A nanobody against a DUF2007 domain-containing protein

The binder covers a largely helical surface of the target, a DUF2007 domain-containing protein from a Gammaproteobacteria bacterium. Nonpolar side chains form the middle of this patch, with acidic residues and a histidine around it. All structures here are computed rather than measured, so every effect on binding is a prediction.

Target sequence: MFSRIAYSTDIAEFVLMTALLRDHGIEVLDMMRAGHVSIAGVDHGFYVQVPESQMIKARRWLTDSEFSHCVITEKTG

Starting nanobody: QVQLQESGGGLVQSGGSLRLSCAASRNISRIYLVGWYRQAPGNQRELVASIIRSGLTAYVDSVKGRFTISRDIAENTVYLQMNSLNPEDTAVYYCKGYEFSEDSIPKYWGKGTQVTVSS

Computed backbone of the complex, before any changes:
Amino acid sequence: MFSRIAYSTDIAEFVLMTALLRDHGIEVLDMMRAGHVSIAGVDHGFYVQVPESQMIKARRWLTDSEFSHCVITEKTG
Amino acid sequence: QVQLQESGGGLVQSGGSLRLSCAASRNISRIYLVGWYRQAPGNQRELVASIIRSGLTAYVDSVKGRFTISRDIAENTVYLQMNSLNPEDTAVYYCKGYEFSEDSIPKYWGKGTQVTVSS
């Protein structure tokens, strides 16, 4: 079960967030399967998705990094 | 606004190496993120490698193990070391800088440097 914990419209931010989390043993849903979609042109970005069991740890890593602005703080899924 | 200038491109034989440089007009420690991109004729510009201010790096699969992004704060420069080059790496290489602003992340492109890998 994967949940969305962060979002960015920029692929460089997305790839770096993914690398950060994976460096700390957190599973991140494959970039090609992460909901990179242009549905109606409304959502042109990248969601960082992690297993529900790792959400708290993953969100903490991102919040304590330069990617805190990417974290979805109100909604866990 | 930050200005970026790439250098180090050129012609190299397959299997060779090049080091690209991206010199910034501002202290690069203030630049949130620097990315190297490349564009071959007829293709879209694609991410190759990136580095953030804290030193974390990331690479696309096609260059992992061959390319290394790094920075030298004293020289105000970000580097892309490219080893084991093959003809598919032929492209114009661009650096892109990302700055935090109060309500945005302004982005700046360099002018590009040509890399040509002969067989």

Numbering runs sequentially along each chain, without an antibody scheme. On the target, Ile11, Ala12, Val15, Leu16, Ala19 and Leu20 form a nonpolar helical face, flanked by Asp10, Glu13, Glu66, Phe67 and His69. Every swap is in the binder, and each design is made from and compared with the best so far, called the parent sequence.

Design 1. With tyrosine 98 to histidine in CDR3, predicted affinity comes out about even with the parent sequence. Tyr98 packs against and hydrogen bonds to target Asp10, and histidine does the same while extending both interactions to Glu13. Elsewhere the binder gains nonpolar contacts, but its Arg53 loses a salt bridge to target Glu66 and its Tyr32 stops packing on Glu13. Either polar ring seems to suit this acidic edge, and the parent stays.

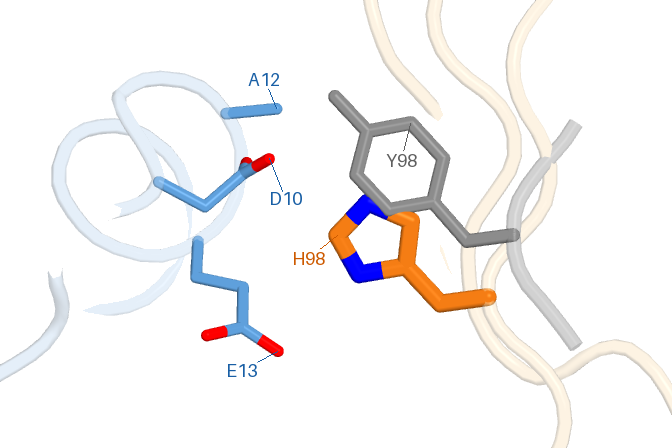
Tyrosine 98 to histidine beside target Asp10, Ala12 and Glu13, with the old side chain gray, the new one orange and target residues blue. The close-ups each come from a single predicted structure, whose polar contacts are dashed; only those that persist from model to model count as bonds in the text.

Design 2. Leucine 33 to isoleucine, arginine 53 to asparagine, leucine 56 to isoleucine and alanine 58 to tyrosine together are predicted to bind far more loosely. No reliable complex emerges. In the parent, Leu33 of CDR1 and Leu56 and Ala58 of CDR2 all rest on target Leu16, while Arg53 pairs with Glu66. Crowding the helix and removing the charge are both plausible causes.

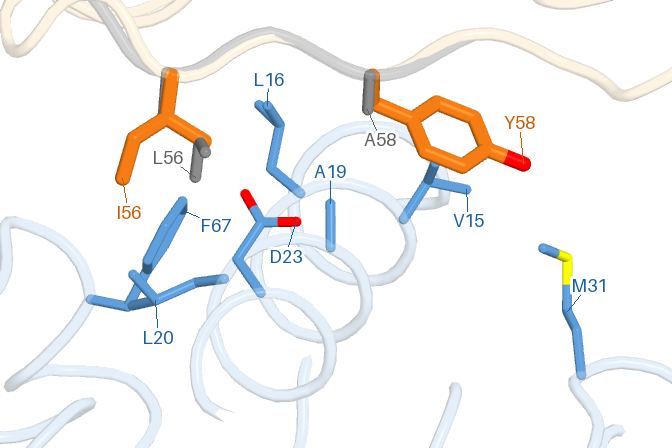
Alanine 58 to tyrosine and leucine 56 to isoleucine, laid onto the parent's pose near target Val15, Leu16, Ala19 and Leu20.

Design 3. Leucine 56 to arginine may render the binder less potent, as it is predicted to bind more weakly than the parent sequence. Leu56 lies against target Leu16 and Leu20, and the variant has no trustworthy placement. A long, charged side chain is probably a poor partner for these leucines.

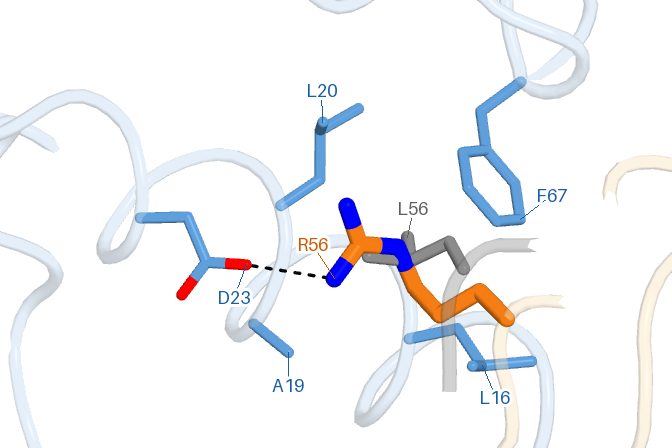
Leucine 56 to arginine near target Leu16, Ala19, Leu20 and Asp23.

Design 4. With isoleucine 52 to serine in CDR2, predicted affinity comes out ahead. Ile52 packs against target Leu16, Glu66 and Phe67, whereas serine touches only Glu66 and hydrogen bonds to it. Binder Ser54 adds its own hydrogen bond to Glu66 and Leu56 reaches Phe67, although the Arg53 salt bridge and the contact of Leu33 with target Ala12 disappear. A small hydroxyl seems to serve the glutamate better than a branched hydrocarbon does. This design becomes the parent sequence.

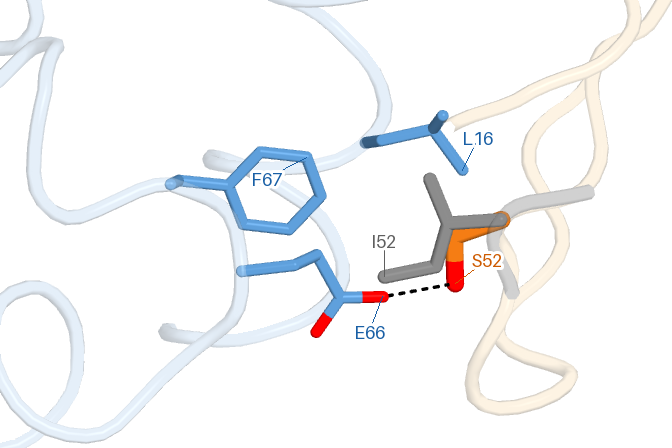
Isoleucine 52 to serine beside target Leu16, Glu66 and Phe67.

Design 5. Serine 52 to isoleucine, tyrosine 98 to phenylalanine, serine 101 to aspartate and proline 106 to aspartate give a predicted binder far looser than the parent sequence. It does not settle convincingly on the target. The first two swaps remove the hydroxyls serving target Glu66 and Asp10, and the others add negative charge at CDR3 positions without steady contact. The lost hydrogen bonds may matter, but their share cannot be separated.

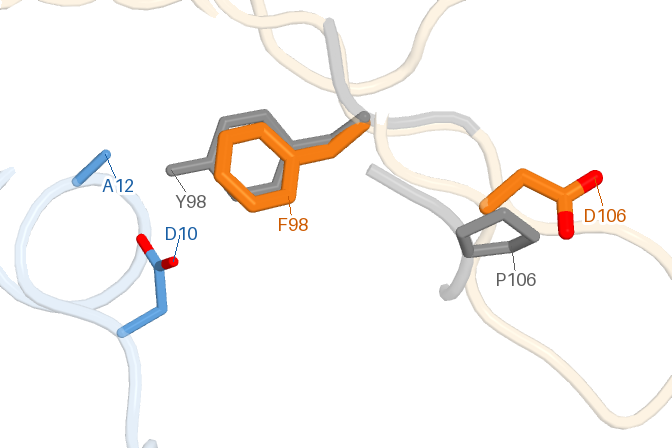
Tyrosine 98 to phenylalanine and proline 106 to aspartate, laid onto the parent's pose with target Asp10 and Ala12.

Design 6. Leucine 33 to glutamine, leucine 56 to tyrosine, tyrosine 98 to alanine and isoleucine 105 to valine are expected to make the binder much less potent. The bound arrangement is uncertain. In the parent, both leucines cover target Leu16, Tyr98 bonds to Asp10 and Ile105 touches His69. Changing polarity or size across so much of the interface probably spoils the fit.

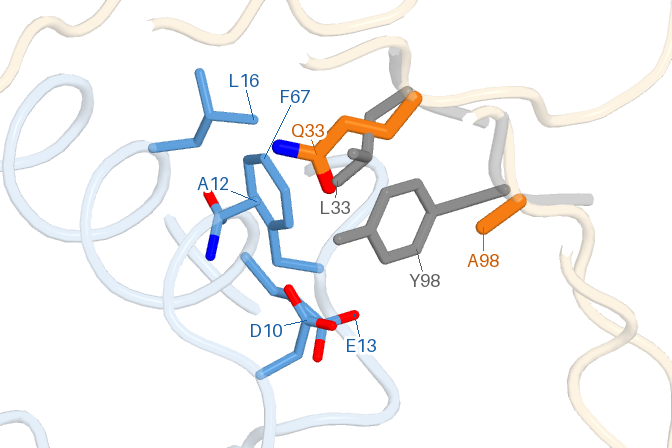
Leucine 33 to glutamine and tyrosine 98 to alanine, laid onto the parent's pose near target Asp10, Ala12, Glu13 and Leu16.

Design 7. For leucine 33 to phenylalanine, threonine 57 to isoleucine, tyrosine 98 to leucine and isoleucine 105 to proline, computed affinity comes out far behind. The binder shifts, and Phe33 spreads onto target Asp10 and Ala12 while keeping Glu13 and Leu16. Position 57 still only grazes the helix. Leu98 cannot supply the hydrogen bond to Asp10, and neither Pro105 nor the unchanged Phe100 holds target His69. The larger ring apparently cannot offset these CDR3 losses.

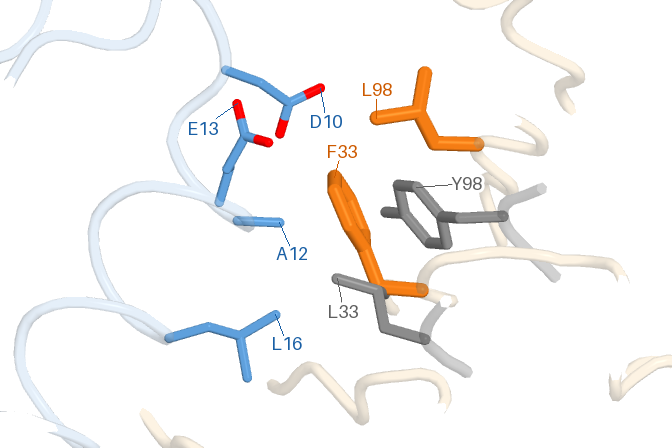
Leucine 33 to phenylalanine and tyrosine 98 to leucine beside target Asp10, Ala12, Glu13 and Leu16.

Design 8. Glutamate 99 to arginine is predicted to be practically indistinguishable from the parent sequence. Neither side chain at this CDR3 position touches the target steadily, which may explain why reversing the charge matters so little. Binder Lys96 loses a salt bridge to target Asp10, Tyr98 leaves Ala12 and Phe100 leaves His69, without evident cost. The swap is not kept.

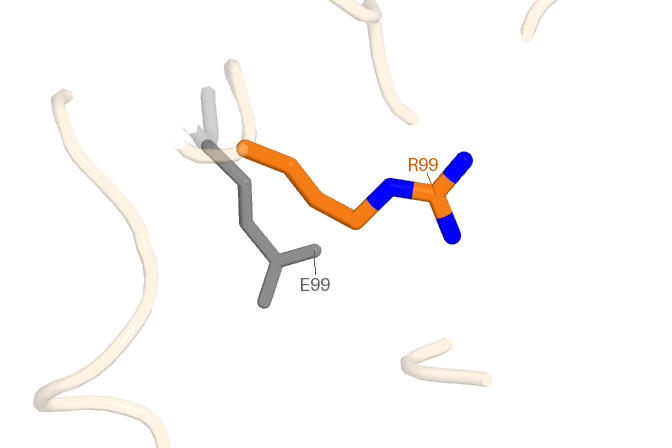
Glutamate 99 to arginine, with no target residue close enough to be drawn.

Design 9. Tyrosine 32 to glutamate, leucine 33 to alanine, serine 54 to proline and phenylalanine 100 to threonine are expected to weaken binding greatly. No dependable complex forms in the model. The parent's Tyr32 hydrogen bonds to target Glu13 and His69 and packs on Glu66 and Phe67, so glutamate trades a well-connected ring for an acid among acids. The other swaps shrink the side chains meeting target Leu16 and His69 and remove hydrogen bond donors from beside Glu66. Any could contribute.

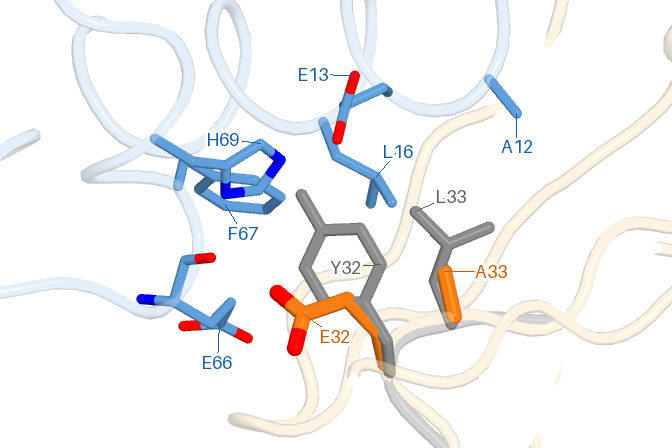
Tyrosine 32 to glutamate and leucine 33 to alanine, laid onto the parent's pose near target Glu13, Leu16, Glu66, Phe67 and His69.

Design 10. With isoleucine 28 to serine, arginine 53 to alanine, tyrosine 98 to histidine and proline 106 to aspartate, predicted affinity comes out ahead. Positions 28 and 106 make no steady contact, and position 53 only brushes target Glu66 before and after. His98 keeps the hydrogen bond to target Asp10 but gives up Ala12, which binder Leu33 regains, while Leu56 leaves target Phe67. These small changes do not explain the gain, and histidine alone is neutral in design 1. All four swaps pass into the new parent sequence.

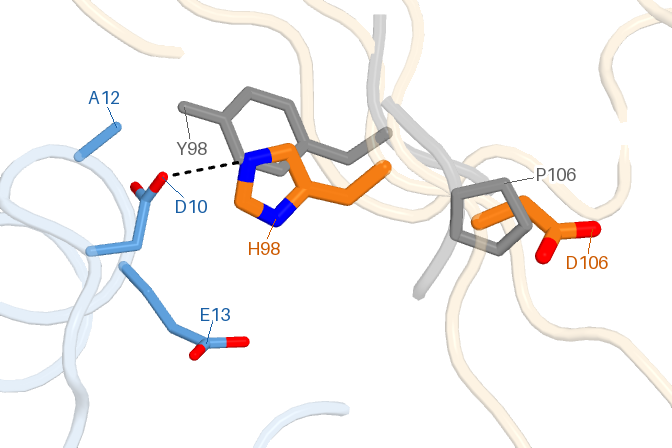
Tyrosine 98 to histidine and proline 106 to aspartate, with target Asp10, Ala12 and Glu13.

Design 11. Arginine 30 to serine, serine 52 to isoleucine, alanine 53 to arginine and glutamate 99 to arginine give a binder predicted to be looser. Positions 30 and 99 stay out of steady contact, and Arg53 only skims target Glu66. Ile52 recovers packing on target Leu16 and Phe67 but forfeits the hydrogen bond to Glu66. Other contacts rearrange, including a new salt bridge from binder Lys107 to target Asp10. The result agrees with design 4, though it does not isolate position 52.

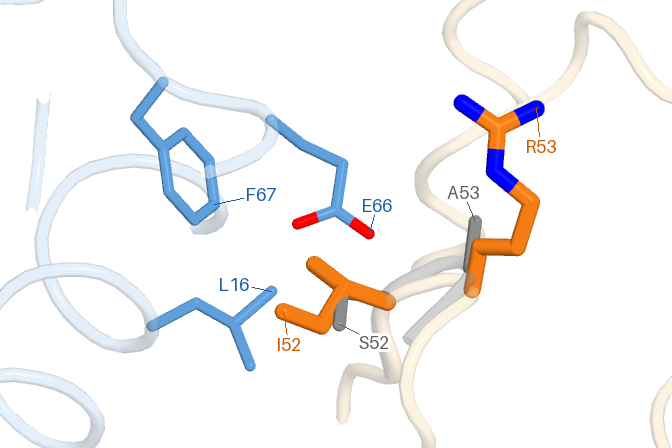
Serine 52 to isoleucine and alanine 53 to arginine near target Leu16, Glu66 and Phe67.

Design 12. Tyrosine 32 to valine, leucine 33 to isoleucine, alanine 53 to arginine and phenylalanine 100 to asparagine leave the binder far less potent in the prediction. Val32 keeps none of the tyrosine's hydrogen bonds or packing, Ile33 loses target Ala12, and Arg53 remains marginal. Asn100 and the unchanged Ile105 both fall away from target His69. Losing the aromatic side chains around that histidine is a likely cause.

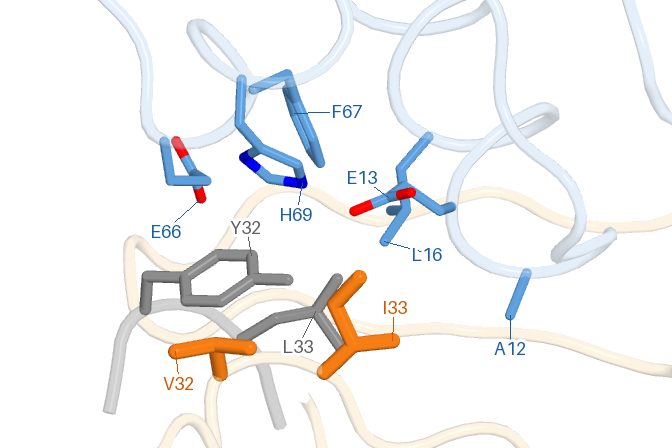
Leucine 33 to isoleucine and tyrosine 32 to valine near target Ala12, Glu13, Leu16, Glu66, Phe67 and His69.

Design 13. For serine 50 to tryptophan, serine 54 to glutamine, threonine 57 to tryptophan and histidine 98 to tyrosine, modeled affinity comes out far behind. The variant has no credible placement. The parent's Ser50 sits against target Ala12 and Leu16, Ser54 bonds to Glu66, and Thr57 borders the helix. Since earlier parents tolerate Tyr98, the added bulk in CDR2 is the likelier problem.

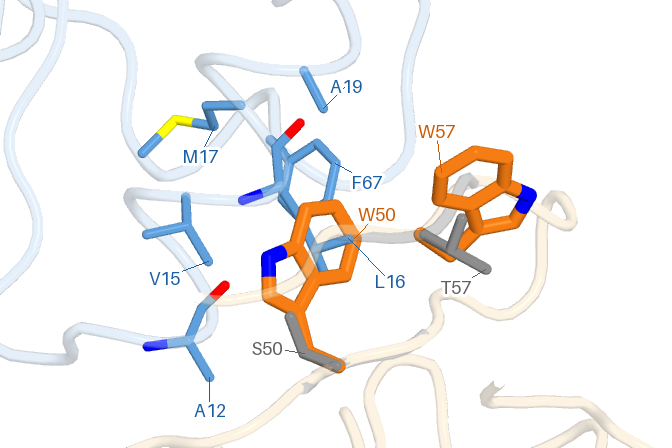
Serine 50 to tryptophan and threonine 57 to tryptophan, laid onto the parent's pose near target Ala12, Val15, Leu16 and Ala19.

Design 14. Threonine 57 to isoleucine, lysine 96 to tyrosine, isoleucine 105 to threonine and lysine 107 to tyrosine are predicted to loosen binding sharply. The model leaves the complex unresolved. In the parent, Lys96 forms a salt bridge with target Asp10, Lys107 lies near Thr9 and Asp10, and Ile105 packs on His69. Removing both positive charges beside the aspartate may hurt, as may the smaller, polar residue at 105.

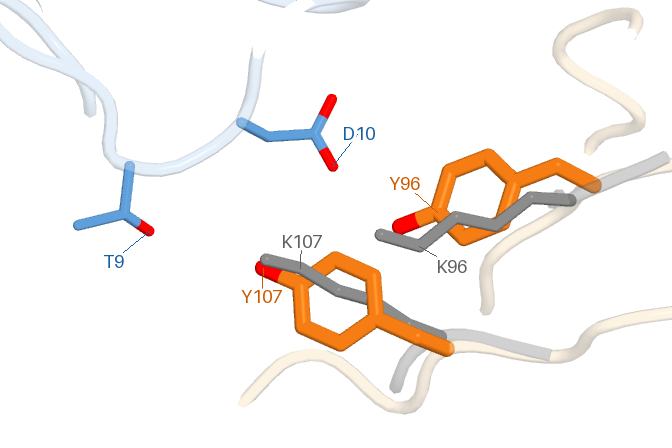
Lysine 107 to tyrosine and lysine 96 to tyrosine, laid onto the parent's pose near target Thr9 and Asp10.

Design 15. Serine 52 to arginine alone is expected to make the binder far less potent. Arginine could in principle pair with target Glu66, to which the serine hydrogen bonds, yet no reliable complex appears. The space between target Leu16, Glu66 and Phe67 accepts isoleucine and favors serine, so it is probably too confined for a long, charged chain.

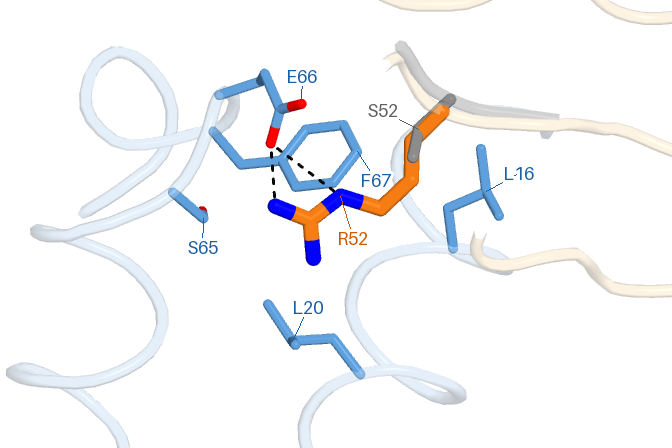
Serine 52 to arginine near target Leu16, Glu66 and Phe67.

Design 16. With leucine 56 to tyrosine, predicted affinity comes out far behind the parent sequence. Leu56 fits against target Leu16, Ala19 and Leu20, while the tyrosine variant has no well-defined position on the target. Together with design 3, this suggests that the site prefers a medium aliphatic side chain to a larger one with a polar tip.

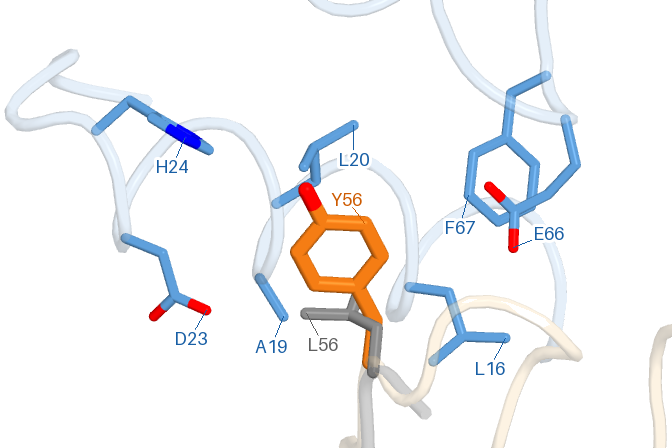
Leucine 56 to tyrosine, laid onto the parent's pose near target Leu16, Ala19, Leu20 and Phe67.

Design 17. Threonine 57 to valine in CDR2 is predicted to bind about as tightly as the parent sequence. These similarly shaped residues both make only glancing contact with target Leu16 and Ala19. The hydroxyl appears to matter little here, and the parent keeps threonine.

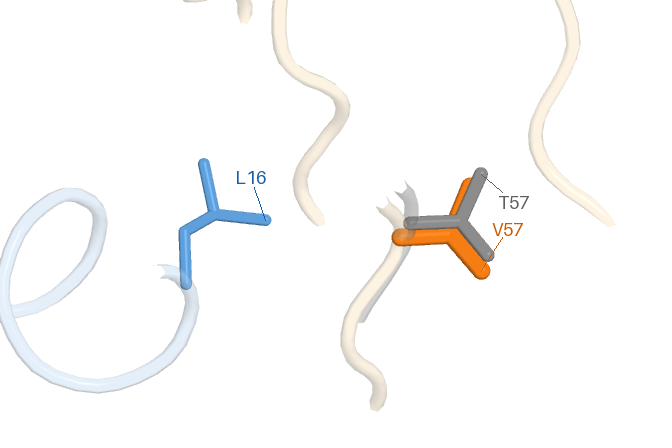
Threonine 57 to valine near target Leu16.

Design 18. Isoleucine 51 to proline is expected to render the binder much less potent. Ile51 hardly meets target Leu16, so lost contact does not explain why the variant lacks a convincing complex. Proline removes a backbone hydrogen bond donor and may distort the strand carrying binder Ser50 and Ser52.

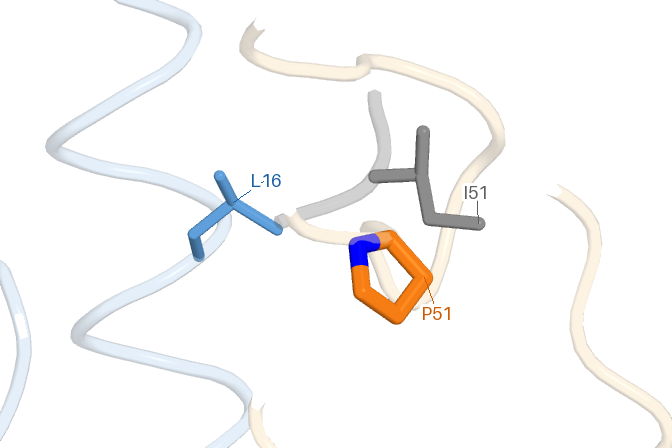
Isoleucine 51 to proline near target Leu16.

The best overall is design 10, which carries isoleucine 52 to serine along with isoleucine 28 to serine, arginine 53 to alanine, tyrosine 98 to histidine and proline 106 to aspartate. It is predicted to bind far better than the starting nanobody, with moderate confidence in the modeled interface.

Final nanobody: QVQLQESGGGLVQSGGSLRLSCAASRNSSRIYLVGWYRQAPGNQRELVASISASGLTAYVDSVKGRFTISRDIAENTVYLQMNSLNPEDTAVYYCKGHEFSEDSIDKYWGKGTQVTVSS

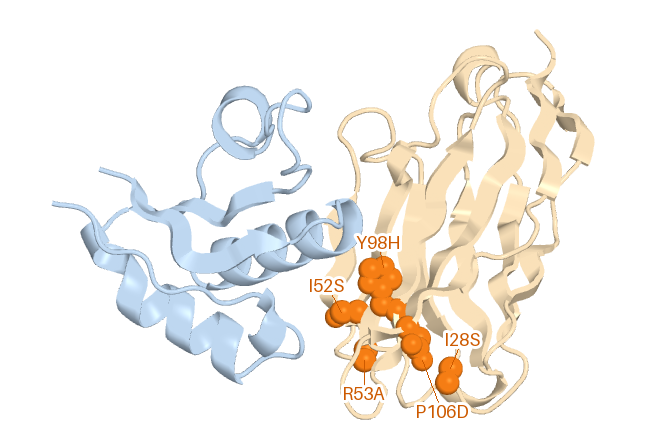
The whole final complex, with the target pale blue, the binder pale orange and the side chains that differ from the start as orange spheres.

The predictions favor a close, mostly nonpolar cover over the target helix around Leu16, supplied by binder Leu33, Ser50, Leu56, Ala58 and framework Leu47. Leucine at 56 and a small hydroxyl at 52 have the clearest support from single swaps, with Ser52 joining Ser54 in hydrogen bonding to target Glu66.

With less certainty, since the evidence comes largely from combined swaps, they favor binder Tyr32 bridging target Glu13 and His69, and the nonpolar Phe100 and Ile105 against that histidine. Target Asp10 appears best served by a hydrogen bonding ring at binder position 98, either histidine or tyrosine, with Lys96 alongside. Valine at 57 and arginine at 99 are tolerated without predicted benefit.

The predictions argue against arginine at binder positions 52 and 56, tyrosine at 56 and proline at 51, and more tentatively against extra bulk facing the helix or the loss of the rings at 32 and 100. Despite the target's acidic rim, none of the designs that introduce arginine is predicted to bind better, and compact hydrogen bond donors around a snug nonpolar center look the better choice.